Biochemist: The target is an ASCH domain-containing protein from Clostridia.

Target sequence: MKAITLYEPWATLVAMGEKKIETRSWATSYRGPLAIHAAASMPKWVRELCPKFAKILKIKDYNGSWLYYLEHGTGPFGKVVATCDLVACLPIRTKDELNEMAYADMGENWYVIDGNEYHFGDYTPGRYAWILKNIKPLPEPIPAKGMQRIWNWNNERMCKG

Starting minibinder: MKLGEIVPAGEKLSVTDIKTGKTYDLKLPDDLKEYTAEEVAKEAIKFLEKKGIKVDKISVVQKPNKKYKKGDKYKYNIHVFYKAVE

The two are predicted to dock like this:
Amino acid sequence: MKAITLYEPWATLVAMGEKKIETRSWATSYRGPLAIHAAASMPKWVRELCPKFAKILKIKDYNGSWLYYLEHGTGPFGKVVATCDLVACLPIRTKDELNEMAYADMGENWYVIDGNEYHFGDYTPGRYAWILKNIKPLPEPIPAKGMQRIWNWNNERMCKG
Amino acid sequence: MKLGEIVPAGEKLSVTDIKTGKTYDLKLPDDLKEYTAEEVAKEAIKFLEKKGIKVDKISVVQKPNKKYKKGDKYKYNIHVFYKAVE
Repeated sequence: MKAITLYEPWATLVAMGEKKIETRSWATSYRGPLAIHAAASMPKWVRELCPKFAKILKIKDYNGSWLYYLEHGTGPFGKVVATCDLVACLPIRTKDELNEMAYADMGENWYVIDGNEYHFGDYTPGRYAWILKNIKPLPEPIPAKGMQRIWNWNNERMCKG
Repeated sequence: MKLGEIVPAGEKLSVTDIKTGKTYDLKLPDDLKEYTAEEVAKEAIKFLEKKGIKVDKISVVQKPNKKYKKGDKYKYNIHVFYKAVE
């Protein structure tokens, strides 16, 4: 199965169904099953975003939240947390910062990004929106060594499809 | 937002409610004018207000016209998206 690596908290946001679009500076022609891998580390600048994400998610007890635990080093680091389907890779054309909206090019139509999703990616024009569908959190995260870009994850438990 | 070379004067622009997907055709009033994104947004707001729709948010977006050939008038496809006040 193909996999991509995201920093926490973005990997868990996908697993929770809160994040359904991954943004990258590069496009892919790959379509199909995709594993979501949580990076082994969390840079300081990402760690500092955890309270902001809690506010976006309207979490009332931050100190009891999964984001607080991530900020303090507890979470599924270095593990596959979900599987999904990569169904589209769309060029981002417009970022409307005033209205907190973004727009990706679907050819004849537009893919509109709004609400919380806008806050969970980098929608700078010229980047790409990777549309994720059929997101399935793993009941138990599986340790894996991540690699750059799209990499091959070999998991015998997931071989049945 | 900085539009490319041309907003198509005299052509109909799609104006879409982001929430419902309902789409209207807007014809810009001056066939000889090249409009900025801001001017298109203002025309779309006036058009929607005449239909009894109060606009909370509006975006003017553009993408390359895949059917564009050298000499054609319209290099870009323009679309307007809005959220109505509720």

Structural biologist: Every structure and outcome here is computed, not measured.

Biochemist: What happens with I18L+I58N+Q62W in the binder?

Structural biologist: Computed binding drops sharply, and the mutant has no reliable placement. In the starting design, loop residue Ile18 rests against the target's Met101. On binder strand 3, Ile58 makes a backbone hydrogen bond to the target's Asn99, while Gln62 only grazes the target. Asparagine keeps that backbone but may support the strand poorly, and tryptophan adds considerable bulk. Any of the three could be responsible.

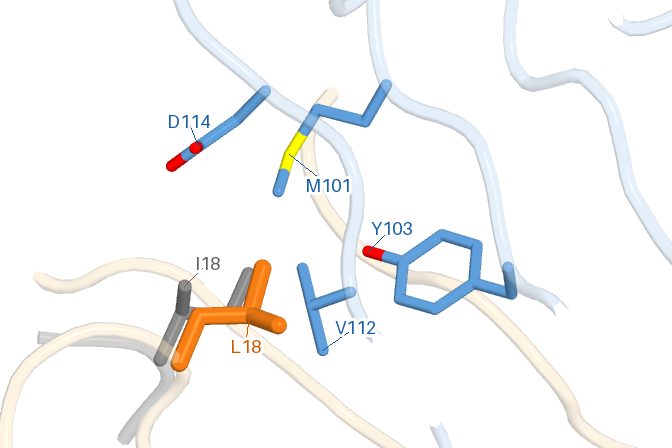
I18L overlaid on the earlier pose near target Met101 and Val112, with the old side chain gray, the new one orange and target residues blue. The close-ups each come from a single predicted structure, whose polar contacts are dashed; the text follows the consensus of the predictions, so the two can differ.

Biochemist: And K57L+I58R+K66Q?

Structural biologist: The modelled interaction gets much weaker, with no dependable pose. Lys57, on binder strand 3, lies against the target's Asn99 and hydrogen-bonds to its backbone. Leucine has no polar tip, and arginine puts a charge in place of the hydrophobic Ile58, so both may disturb this contact. The binder's loop residue Lys66 only brushes target Gly107.

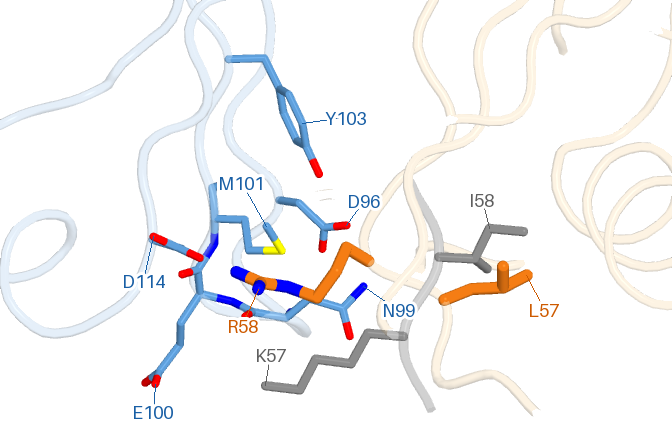
I58R and K57L overlaid on the earlier pose near target Asn99, Glu100 and Met101.

Biochemist: How does I58T+H79M fare?

Structural biologist: It is predicted to destabilize the complex severely, leaving no trustworthy arrangement. His79, on binder strand 4, sits against the target's Trp110, and methionine gives up its flat ring. Threonine retains the branching of Ile58 but is smaller and more polar. I can't separate their effects.

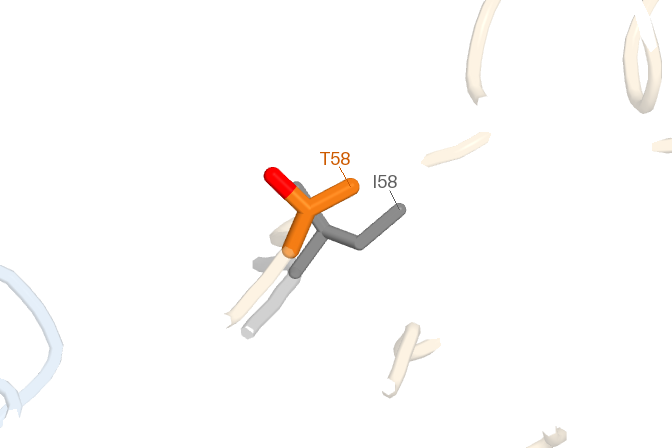
I58T, with no target residue close enough to draw.

Biochemist: What about V61L+F81K?

Structural biologist: This mutant is far inferior by the score, and its position is uncertain. Val61 on strand 3 and Phe81 on strand 4 both touch the target's Tyr103 and Trp110; the valine also reaches Thr94, and the phenylalanine Val112. Lysine brings a charge to this largely hydrophobic patch, which plausibly hurts, though the larger leucine may too.

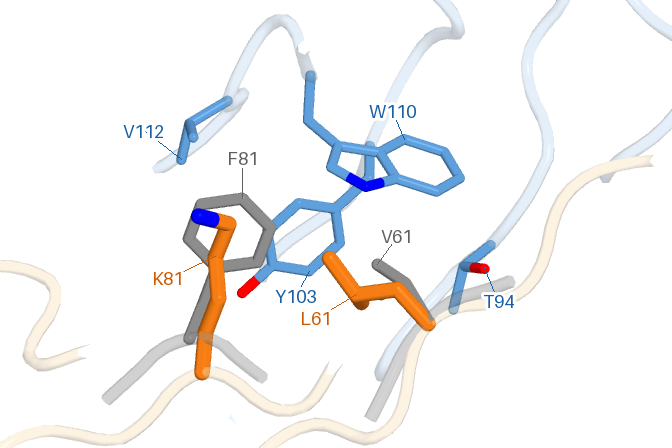
V61L and F81K with target Thr94, Tyr103, Trp110 and Val112.

Biochemist: What does E5D+D30K do?

Structural biologist: Computed binding goes up. Both positions lie in binder loops, without steady target contact before or after. One replacement shortens an acidic side chain and the other reverses a charge, but the contacts don't explain the gain. This mutant becomes the current lead.

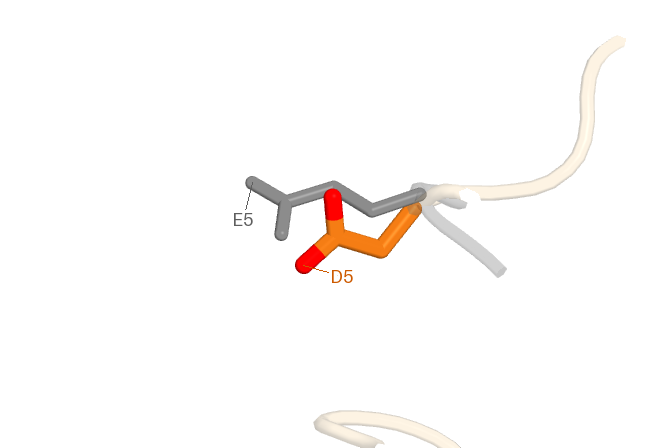
E5D, with no target residue within drawing range.

Biochemist: On that background, what about K57Y+S59R+K63Y?

Structural biologist: We expect a much weaker binder, with no convincing pose. All three sit on strand 3. Lys57 leans on target Asn99, and Ser59 hydrogen-bonds to target Asp96 and Tyr103. Lys63 forms a salt bridge with the target's Asp105, lies along Trp110 and hydrogen-bonds to the backbone of Gly107 and Asn109. Tyrosine cannot supply that positive charge, and arginine may be too large for the serine's place.

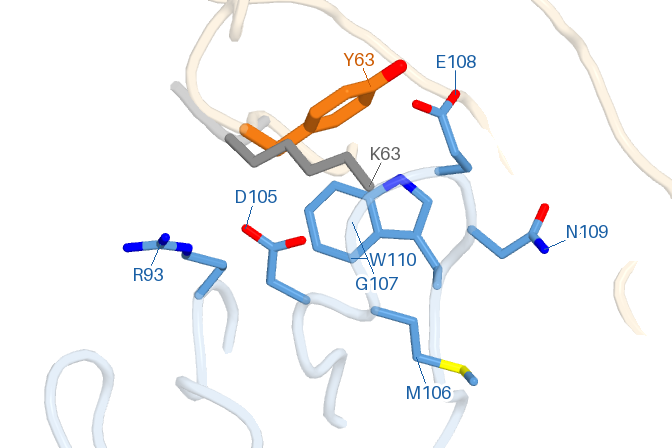
K63Y overlaid on the earlier pose near target Asp105, Gly107, Asn109 and Trp110.

Biochemist: And P29K+K63A+H79S?

Structural biologist: Computed binding falls steeply, and the binder cannot be placed with confidence. Alanine removes the reach and charge that Lys63 offers target Asp105, while serine removes the His79 ring. Both shrink side chains that cover target Trp110, a likely cost. The binder's Pro29 has no lasting target contact, although replacing it could alter its loop.

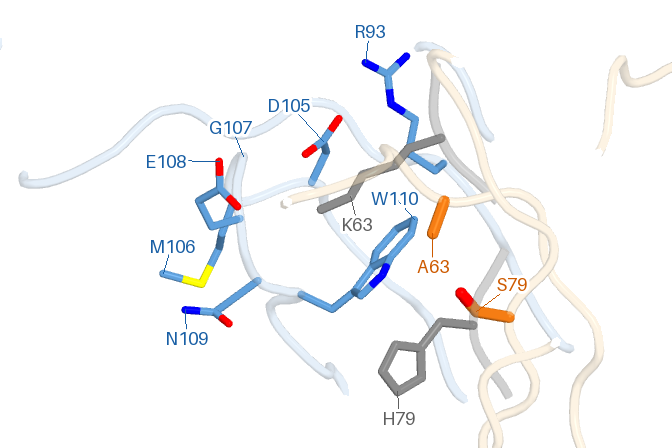
K63A and H79S overlaid on the earlier pose near target Asp105 and Trp110.

Biochemist: How about V61L+F81I?

Structural biologist: The modelled interaction weakens greatly, again without a reliable pose. Isoleucine is hydrophobic but lacks the broad ring that Phe81 presents to the target's Tyr103, Trp110 and Val112. Hydrophobicity alone may be insufficient there, though V61L is present once more and could share the blame.

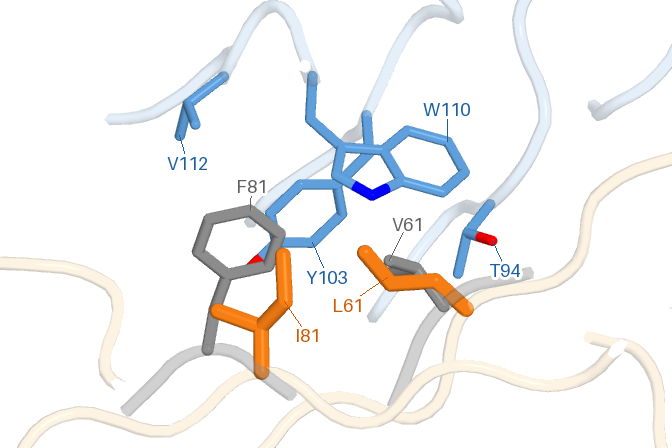
V61L and F81I beside target Tyr103, Trp110 and Val112.

Biochemist: What happens with V60L+V61L?

Structural biologist: It is inferior by the score, though less drastically. Leu61 still meets target Tyr103 and Trp110 but loses Thr94, and the binder's Lys83 loses its contact with target Met101. Position 60, also on strand 3, has no steady target contact either way. Since a pose survives with Leu61, the Phe81 replacements probably contributed to the larger losses earlier.

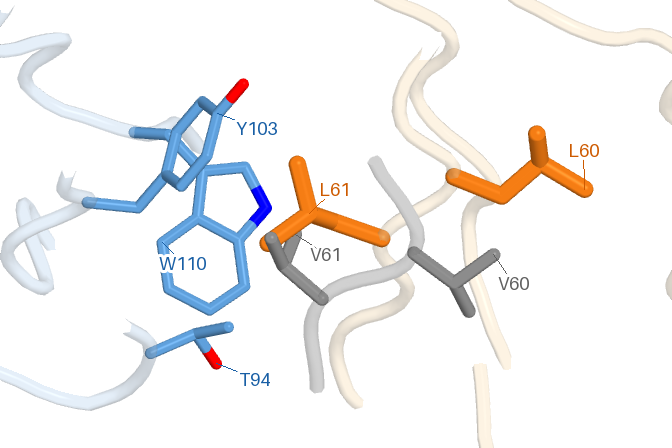
V61L and V60L with target Thr94, Tyr103 and Trp110.

Biochemist: And K22E+Q62K?

Structural biologist: The pair is predicted to stabilize the complex and becomes the current lead. Position 22, on binder strand 2, makes no steady contact, and Lys62 only skims target Trp110. The neighboring Lys63 gains packing against the target's loop residues Glu108 and Asn109, which may help. Val61 loses target Thr94, so that contact appears dispensable.

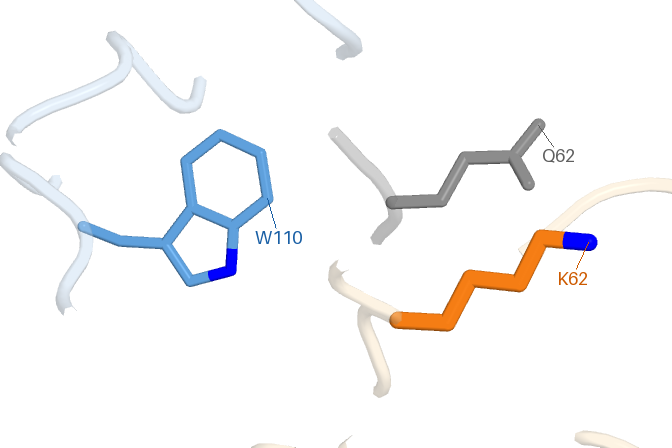
Q62K beside target Trp110.

Biochemist: What comes of S59A+V61A+K83Q?

Structural biologist: Computed binding plunges, and no pose is dependable. Alanine at 59 lacks the hydroxyl for hydrogen bonds to target Asp96 and Tyr103, and alanine at 61 offers less surface to Tyr103 and Trp110. In the current lead, Lys83 on strand 4 touches target Met101 and forms a salt bridge with Asp114, which neutral glutamine cannot do. Their individual costs are unresolved.

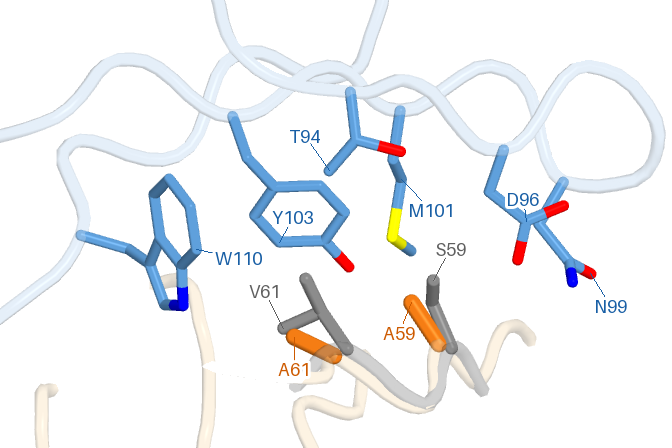
S59A and V61A overlaid on the earlier pose near target Asp96, Tyr103 and Trp110.

Biochemist: What about D56E+K70P?

Structural biologist: This is expected to be a far weaker binder. Neither position 56 on strand 3 nor loop position 70 contacts the target steadily, before or after. Yet Lys63 loses its packing against target Gly107, Glu108 and Asn109, while binder residues 59, 61 and 64 gain contacts with target Tyr103, Thr94 and Arg93, respectively. Proline restricts the backbone and might shift how the binder sits, but that is an inference.

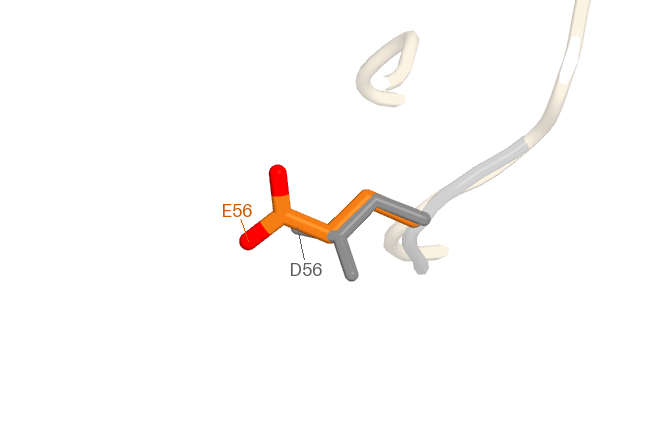
D56E with the old binder overlaid on the new pose and no target residue near enough to draw.

Biochemist: How does S59H+K63V do?

Structural biologist: It is predicted to destabilize the complex greatly, leaving the placement uncertain. Histidine can hydrogen-bond, but may not fit where the small Ser59 meets target Asp96 and Tyr103. Valine is short and uncharged, so it cannot reproduce the salt bridge from Lys63 to target Asp105.

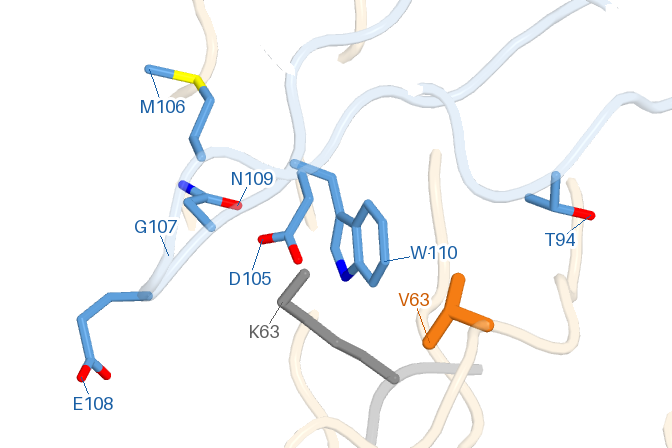
K63V near target Asp105, Gly107, Glu108, Asn109 and Trp110.

Biochemist: And K57R+V61T+F81N?

Structural biologist: The modelled interaction becomes far weaker, with no credible pose. Lys57 now forms a salt bridge with target Glu100, and arginine at least preserves the charge. Threonine and asparagine put polar groups where Val61 and Phe81 cover the target's Tyr103 and Trp110. I suspect that lost hydrophobic packing, without being able to clear the arginine.

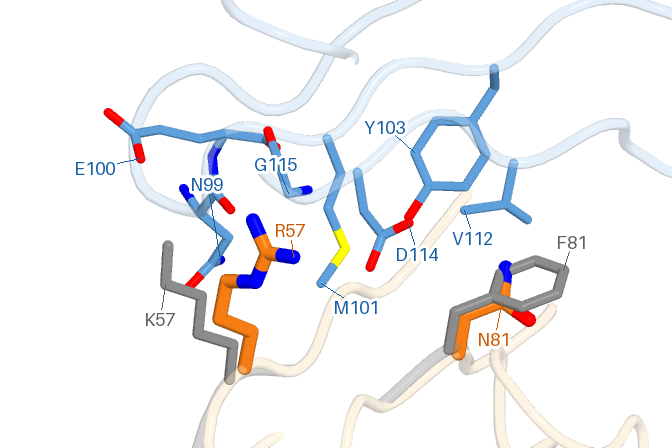
F81N and K57R overlaid on the earlier pose near target Asn99, Glu100, Tyr103 and Val112.

Biochemist: What does I6K+G21K+D56E give?

Structural biologist: Computed binding rises, making this the current lead. These positions, in a binder loop, strand 2 and strand 3, have no steady target contacts in either design. Ser59 gains packing on target Met101, while Lys83 loses both Met101 and its Asp114 salt bridge. Those shifts don't clearly explain the gain, but the bridge seems optional. D56E is tolerated here, which casts more suspicion on K70P in the earlier pair.

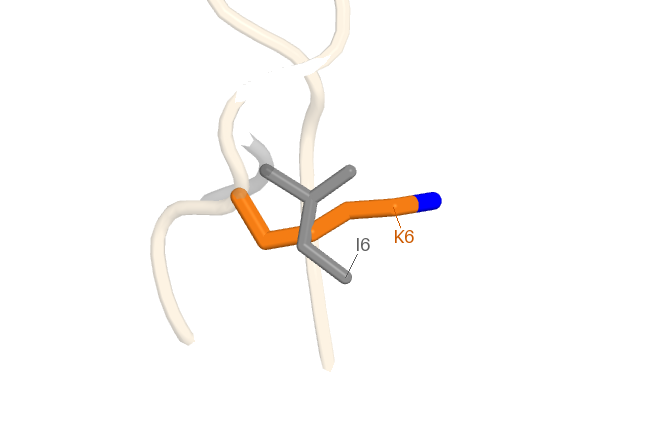
I6K, with no target residue close enough to show.

Biochemist: How about I58Q+V61Y?

Structural biologist: By the score it is greatly inferior, and it lacks a reliable pose. Tyrosine is much larger than Val61 and may crowd target Tyr103 and Trp110. Glutamine is another polar substitute for Ile58. Because that residue meets target Asn99 through its backbone, its side chain may matter by holding the binder's strand in place.

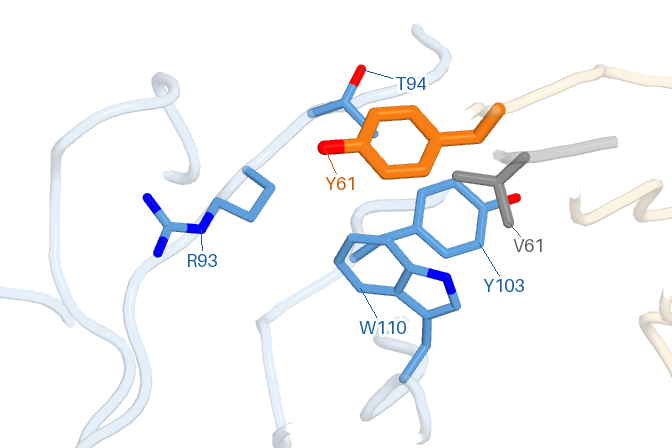
V61Y with target Arg93, Thr94, Tyr103 and Trp110.

Biochemist: And K63R+K66E+F81Y?

Structural biologist: Computed binding goes down, although the main contacts persist. Arg63 keeps the salt bridge to target Asp105 and adds a hydrogen bond to the Asn109 backbone, but loses packing on Gly107. Tyr81 retains the phenylalanine's contacts and also hydrogen-bonds to target Asn109. Glu66 still only brushes Gly107, though its charge might be unwelcome near the target's Glu108. The contacts don't settle the cause, and extra hydrogen bonds evidently guarantee nothing.

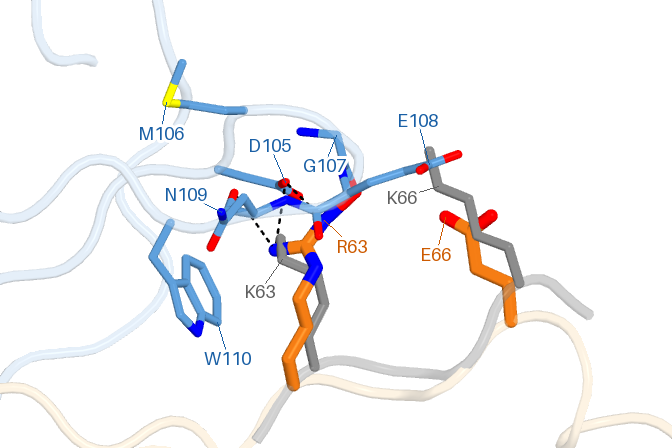
K63R and K66E near target Asp105, Gly107, Glu108 and Asn109.

Biochemist: What happens with E11Q+D25P+A41K?

Structural biologist: The modelled interaction gets stronger, and this becomes the current lead. The positions lie on binder strand 1, strand 2 and helix 1, without steady target contact before or after. Removing two acids and adding a lysine makes the binder more positive, which might suit this acidic target surface, but no direct contact accounts for the gain.

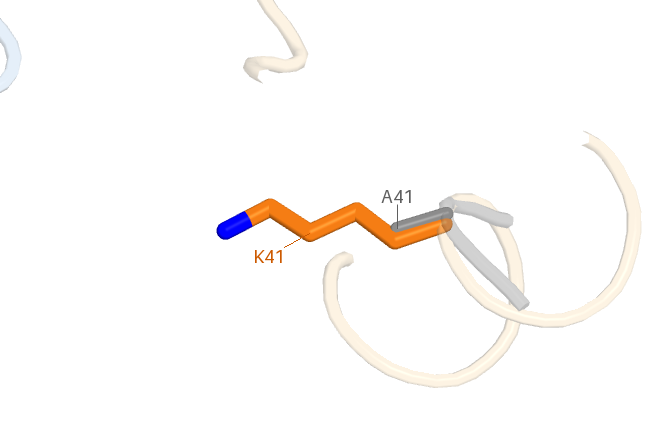
A41K, with no target residue near enough to display.

Biochemist: Which design is best overall?

Structural biologist: That last mutant, which combines E5D+D30K, K22E+Q62K, I6K+G21K+D56E and E11Q+D25P+A41K. It is expected to be a much stronger binder than the starting design, and its predicted interface is confident.

Final sequence: MKLGDKVPAGQKLSVTDIKTKETYPLKLPKDLKEYTAEEVKKEAIKFLEKKGIKVEKISVVKKPNKKYKKGDKYKYNIHVFYKAVE

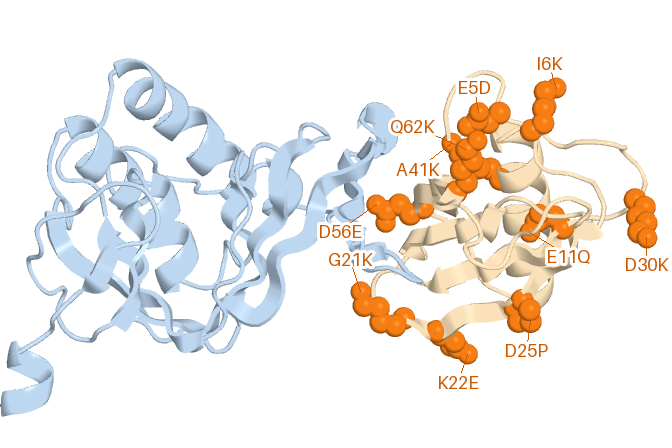
The final complex, with the target pale blue, the binder pale orange and side chains that differ from the start as orange spheres.

Biochemist: So what does this target want from a binder?

Structural biologist: The predictions favor keeping the original contact residues on binder strands 3 and 4. The target's Tyr103 and Trp110 appear to want a compact hydrophobic Val61 and an aromatic Phe81, with His79 alongside Trp110 and Ile18 against Met101 and Val112. Around that patch, Lys57 and the backbone of Ile58 engage target Asn99, the small hydroxyl-bearing Ser59 meets Asp96 and Tyr103, and the long, positive Lys63 reaches Asp105 and the following loop.

They disfavor mutants with polar residues at 58, bulk at 59, a change of size or polarity at 61, an uncharged residue at 63, no ring at 79 or 81, or possibly proline at 70. These preferences are inferred, since every replacement comes in combination. The predicted gains all come from changes at or beyond the rim of the interface, with its central side chains left intact.